# Side-chain replacements in a nanobody against a CopG family regulator

Target, a CopG family transcriptional regulator from Sediminispirochaeta (possibly a single domain): MEKRLGFIGIIIENRNETAGKVQELLTDFGDQIVCRTGVPYREKGLSVITLIVDTTTDALGSLTGKLGAIEGVSVKSSLAKK

Starting nanobody: QVQLVESGGGLVQAGGTLKLSCAASGSIDSIVYMAWYRQAPGKQRELVASIDSRGSTDYADSVKGRFTISKDNAENTLYLRMNSLKPEDTAVYYCKAIGRVGNDQYKYWGQGTQVTVSS

Predicted starting complex, target first:
Amino acid sequence: MEKRLGFIGIIIENRNETAGKVQELLTDFGDQIVCRTGVPYREKGLSVITLIVDTTTDALGSLTGKLGAIEGVSVKSSLAKK
Amino acid sequence: QVQLVESGGGLVQAGGTLKLSCAASGSIDSIVYMAWYRQAPGKQRELVASIDSRGSTDYADSVKGRFTISKDNAENTLYLRMNSLKPEDTAVYYCKAIGRVGNDQYKYWGQGTQVTVSS
């Protein structure tokens, strides 16, 4: 499986236990995360996590699918063509 | 644009077995995650089992060892085999899918199928 650099944007509505569920998923994915930045955005009641990853299409689909299944979590992602 | 249609629900005695099906159609290549949820009257909808694009499965503690999630890629159908059913398993069971198209995700739900377990 060919790994490619990519980006994941995660927007989290500030709800009880939502951040914990996201954190567990990111911990399990941790060896494929190159960089992680998190920002609370209190004016809109949100938290934002941005990731640079080095991963495969299948692993990206698995992570982003699990993240998107959590209520209050929105995900955008892309992989570089190379 | 994924459509999900559940079937296989019904009335069963405690200790019995049912197999639920969720037929997926439309843009099925975009699906990266599928799951079964259930909702009993007066309760919140809860995750029962999930399967991702790599075939990795996860189960709620209350159903581990009794329920098996699986997927038939040739027929684009998600299954939930439910063994050793208990009255507390009585609920409407929903199929959920997450599709990814380009940078965006899409969430899809079926209409649900009723499972009733009598004691």

The site comprises a helical surface, target D58 to A69, and strand residues from target V73 to S77. Nanobody CDR1 and CDR2 face the helix, while CDR3 reaches both helix and strand. Numbering is sequential along each chain.

All structures and binding effects here are computed, not measured. Each candidate is built on the current lead, initially the starting nanobody.

## Y33A + R54L

Binder Y33 rests against target G65, K66 and A69, and binder R54 against target D58, A59 and S62. Judged against the current lead, the pair is predicted to diminish binding. No reliable complex emerges, perhaps because the smaller side chains cover less of the helix.

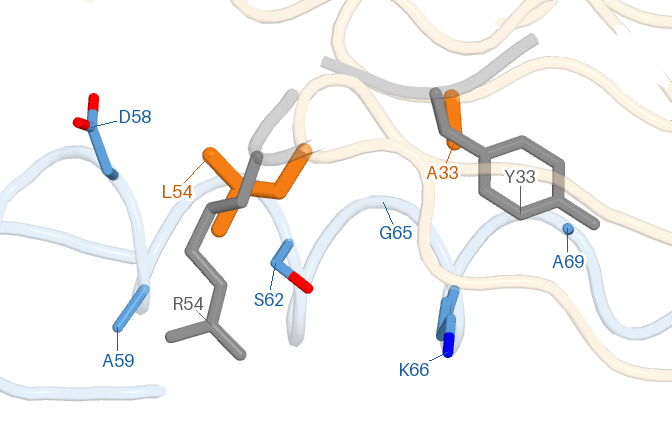
Y33A and R54L by target D58, S62, G65 and K66, with old side chains gray, new ones orange and target residues blue. Throughout, dashed lines are the polar contacts of just the one model drawn; the text follows the consensus of the predictions, so the two can differ.

## S53N + S56D

Binder S53 grazes target D58, G61 and S62, and binder S56 grazes target K66. The modelled variant is seemingly a far stronger binder and becomes the current lead. N53 hydrogen-bonds to the backbone of target D58 and S62, and D56 forms a salt bridge with target K66. Longer polar groups probably turn marginal contacts into specific ones.

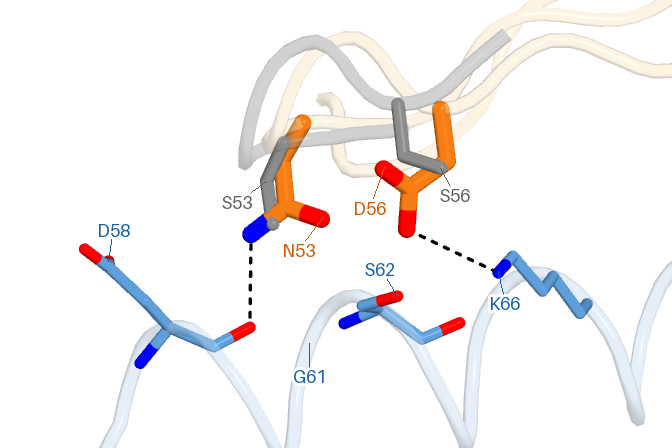
S53N and S56D beside target D58, G61, S62 and K66.

## N53Y + R54Y + D104V

Binder N53 bonds to the helix backbone, R54 lies against target D58 and S62, and binder D104 pairs with target K76. Predicted binding is greatly diminished, and the placement is uncertain. Adjacent aromatic rings may crowd the helix, while valine cannot form a salt bridge.

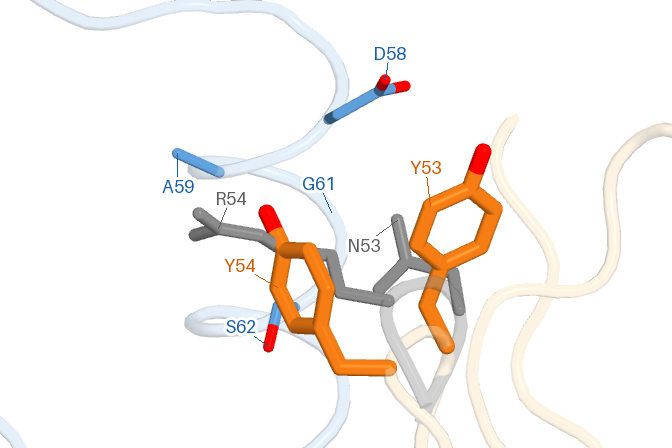
N53Y and R54Y near target D58, A59, G61 and S62.

## R100K + K107E

Binder R100 contacts target L60 and hydrogen-bonds to target S77; binder K107 bonds to the backbone of target G68. The pair confers much weaker predicted binding, with no dependable pose. Glutamate cannot donate a hydrogen bond to a backbone carbonyl, which may contribute.

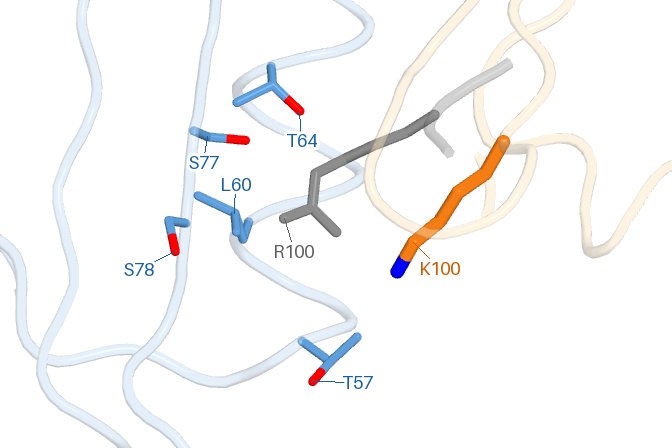
R100K, overlaid on the earlier design's pose, near target L60, T64 and S77.

## I98V + D104N

Binder I98 touches target A69, and binder D104 is salt-bridged to target K76. This candidate is seemingly a weaker binder in the model. V98 retains its contact, while N104 makes only a hydrogen bond to target K76. The lost charge pairing may outweigh small contact gains elsewhere.

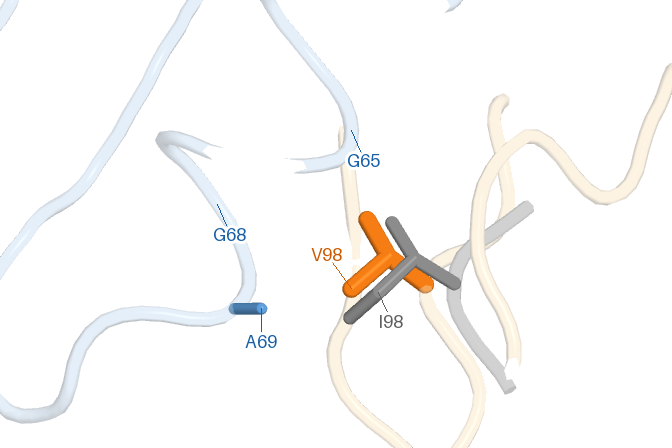
I98V beside target G65, G68 and A69.

## Y33S + G102P

Binder Y33 covers target G65, K66 and A69, whereas binder G102 only brushes target S77. Computed binding falls sharply, and the complex is poorly defined. Serine would leave the helix patch uncovered, and proline may distort CDR3.

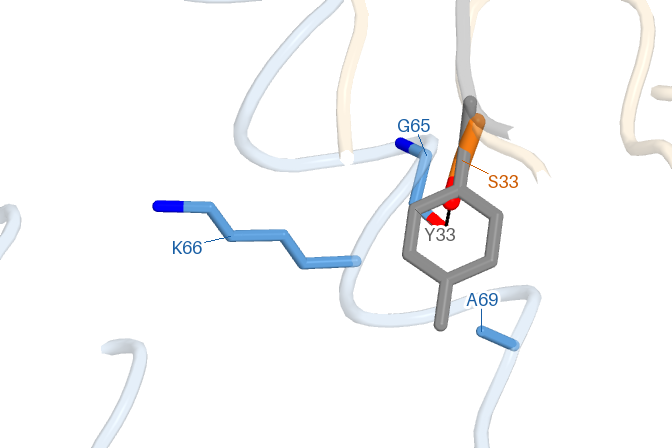
Y33S facing target G65, K66 and A69.

## Y33Q + D52S

Binder Y33 and D52 both contact target K66, D52 through a salt bridge; D52 also hydrogen-bonds to target S62. The pair is predicted to confer greatly diminished binding. No trustworthy pose results, plausibly because the target lysine loses an aromatic neighbour and a counter-charge together.

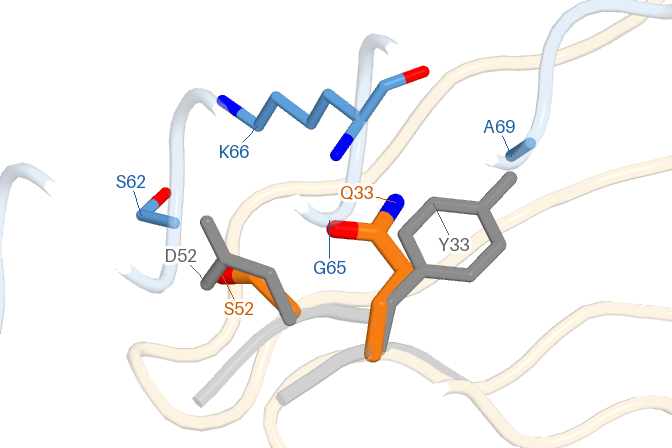
Y33Q and D52S near target S62, G65, K66 and A69.

## N53D + D56N + G102K

Binder N53 bonds to the backbone of target D58 and S62, binder D56 pairs with target K66, and binder G102 skims target S77. The modelled variant appears far weaker and has no settled placement. Exchanging amide and acid may put negative charge beside target D58 while withdrawing it from target K66.

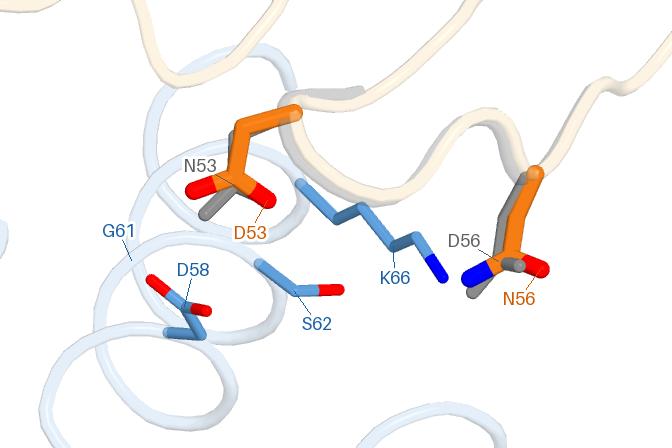
N53D and D56N, overlaid on the earlier design's pose, by target D58, S62 and K66.

## I98P + R100Y

Binder I98 meets target A69, and binder R100 reaches target L60 and S77. Expected binding is much diminished, and no reliable geometry is obtained. Proline lacks a backbone NH and could disrupt the base of CDR3, though the tyrosine may also fit poorly.

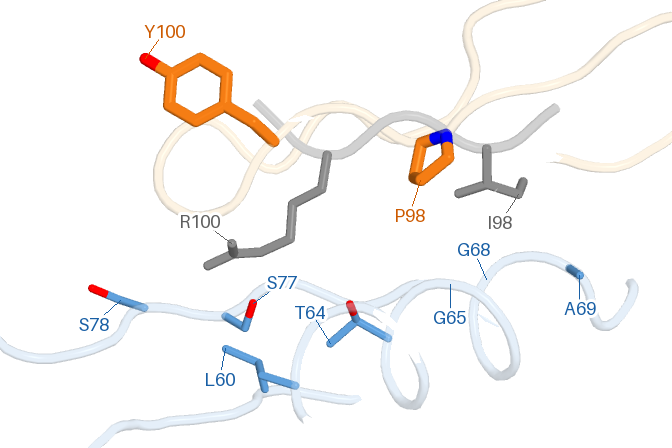
I98P and R100Y near target L60, T64, A69 and S77.

## V32I + R100Q + N103S

Binder V32 sits on target G61, binder R100 contacts target L60 and S77, and binder N103 bonds to target S77 backbone to backbone. Together the replacements confer improved predicted binding, and this candidate becomes the current lead.

I32 spans target G61 and G65, and S103 preserves the backbone bond. Q100 only grazes the target, and the binder's D56 salt bridge lapses. Fuller coverage of the glycines, which leave the helix backbone exposed, may compensate, but no replacement is isolated.

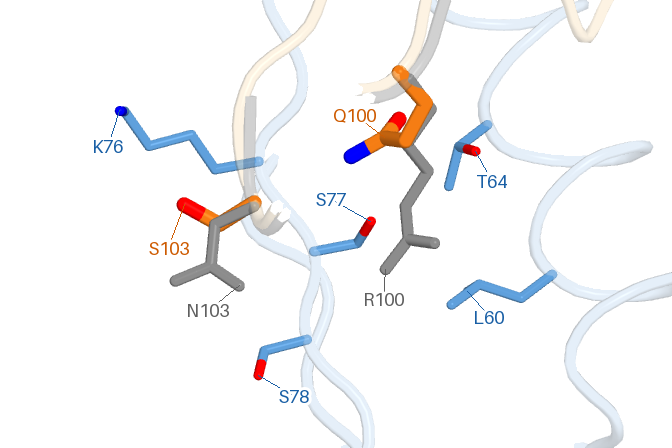
R100Q and N103S near target L60, T64, K76 and S77.

## Q100H + D104T + K107L

Binder Q100 lightly touches target T64 and S77, binder D104 pairs with target K76, and binder K107 bonds to the backbone of target G68 and V73. The variant is predicted to be a far weaker binder, and its pose is unresolved. Removing both charged anchors from CDR3 is a likely cause.

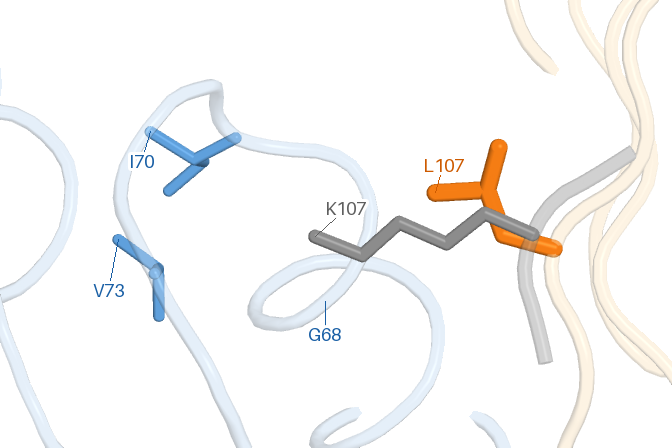
K107L, overlaid on the earlier design's pose, by target G68, I70 and V73.

## N53T + G102N + S103L

Binder N53 bonds to the helix backbone and contacts target G61 and S62; binder G102 skims target S77, to which binder S103 is backbone-bonded. Modelled binding is greatly diminished.

T53 keeps the hydrogen bonds but loses the packing, L103 adds contact with target S77 and S78, and binder K107 releases target V73. These modest shifts hardly explain the size of the drop; losing the glycine may strain the loop.

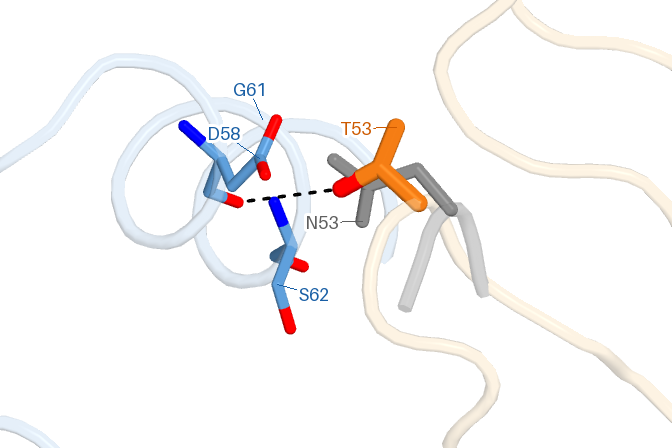
N53T beside target D58, G61 and S62.

## Y33Q + R54V + S103R

Binder Y33 lies over target G65, K66 and A69, binder R54 meets target D58 and S62, and binder S103 pairs with the target S77 backbone. The combination confers diminished predicted binding.

V54 and R103 preserve their predecessors' contacts, but Q33 scarcely reaches the helix, probably the main cost. The binder's D56 salt bridge returns, while its K96 and K107 lose backbone bonds to target A69 and V73, respectively.

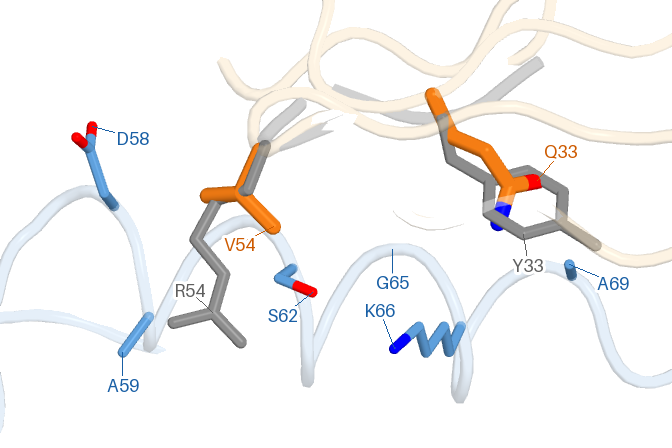
Y33Q and R54V near target D58, S62, G65, K66 and A69.

## Y33L + N53L + S103V

Binder Y33 and N53 both contact the target helix, N53 also through hydrogen bonds, and binder S103 bonds to the target S77 backbone. In the model, this variant is seemingly little different as a binder, and the current lead stands.

L33 covers the same residues as tyrosine, suggesting that hydrophobic bulk can suffice. L53 keeps the packing without the hydrogen bonds, a loss perhaps offset by V103 touching target S77 and by the restored D56 salt bridge.

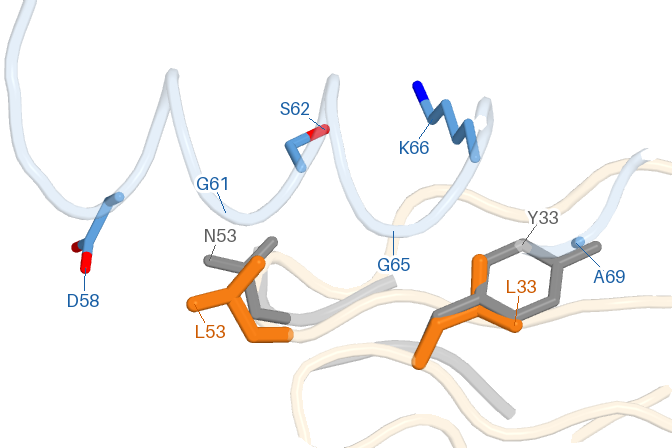
Y33L and N53L against target D58, G61, S62, G65, K66 and A69.

## R54M + Y106E

Binder R54 lies against target D58 and S62, while binder Y106 has no persistent target contact. Predicted binding is enhanced, and the candidate becomes the current lead.

M54 keeps the same contacts, and E106 likewise stays off the target. Binder D56 regains its salt bridge, while binder D52 loses packing with target K66 and binder K96 releases target A69. Those shifts also occur in candidates that do not improve, so the contacts leave this gain unexplained.

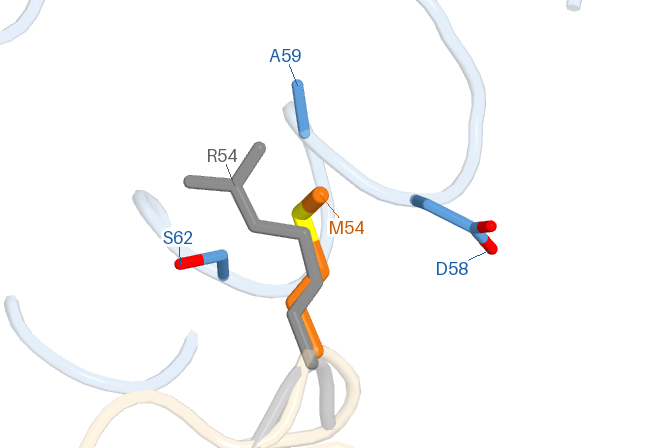
R54M beside target D58, A59 and S62.

## I32P + Q105N

Binder I32 spans target G61 and G65, and binder Q105 hydrogen-bonds to the backbone of target T64. The pair confers greatly diminished predicted binding. Yet both residues keep their contacts, and N105 adds one with target V75. The contacts do not account for the decline, though proline may strain CDR1.

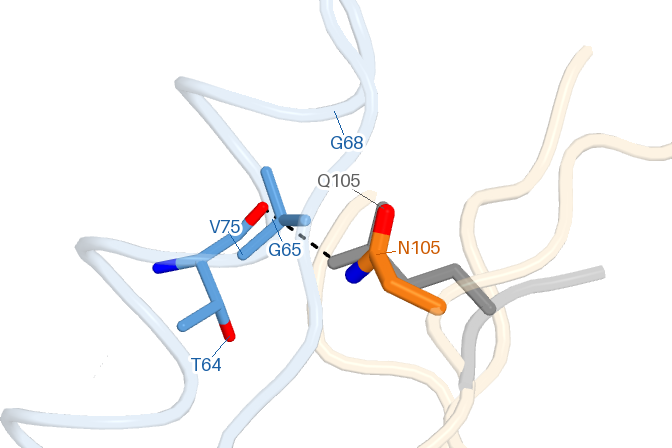
Q105N near target T64, G65, G68 and V75.

## Final design

The best design overall carries V32I + S53N + R54M + S56D + R100Q + N103S + Y106E. It is predicted to bind far better than the starting nanobody, with a confidently modelled interface.

Final sequence: QVQLVESGGGLVQAGGTLKLSCAASGSIDSIIYMAWYRQAPGKQRELVASIDNMGDTDYADSVKGRFTISKDNAENTLYLRMNSLKPEDTAVYYCKAIGQVGSDQEKYWGQGTQVTVSS

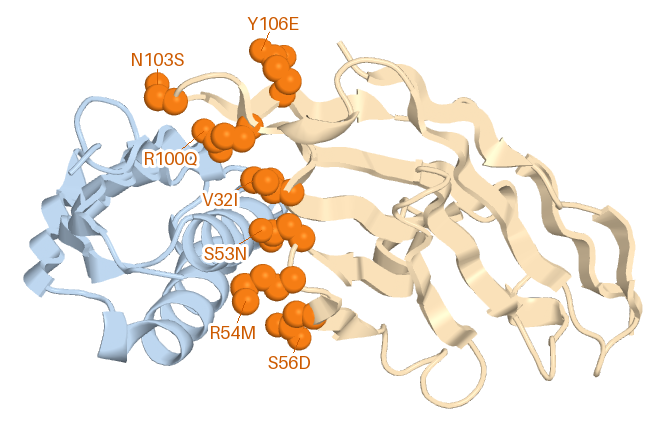
The whole final complex, target pale blue and binder pale orange, with side chains that differ from the start as orange spheres.

## What the predictions favor

Replacements are always tested in combination, so preferences at single positions are inferences. On the helix, the predictions favor hydrophobic coverage: binder I32 over target G61 and G65, tyrosine or possibly leucine at binder 33 over target G65, K66 and A69, and binder I98 against target G68 and A69. Binder M54 lies against target D58 and S62, although candidates with leucine, valine or tyrosine there fare worse.

Polar contacts appear to fix the orientation. Acidic binder D52 and D56 meet target K66, and binder D104 meets target K76. Binder N53, Q105 and K107 supply hydrogen bonds to the helix backbone. Binder 103 pairs with target S77 through its own backbone, which persists with varied side chains.

The predictions disfavor small or polar aliphatic residues at binder 33, loss of the acids at 52 and 104, an acidic or hydrophobic residue at 107, any tested replacement of G102, and proline at 32 or 98.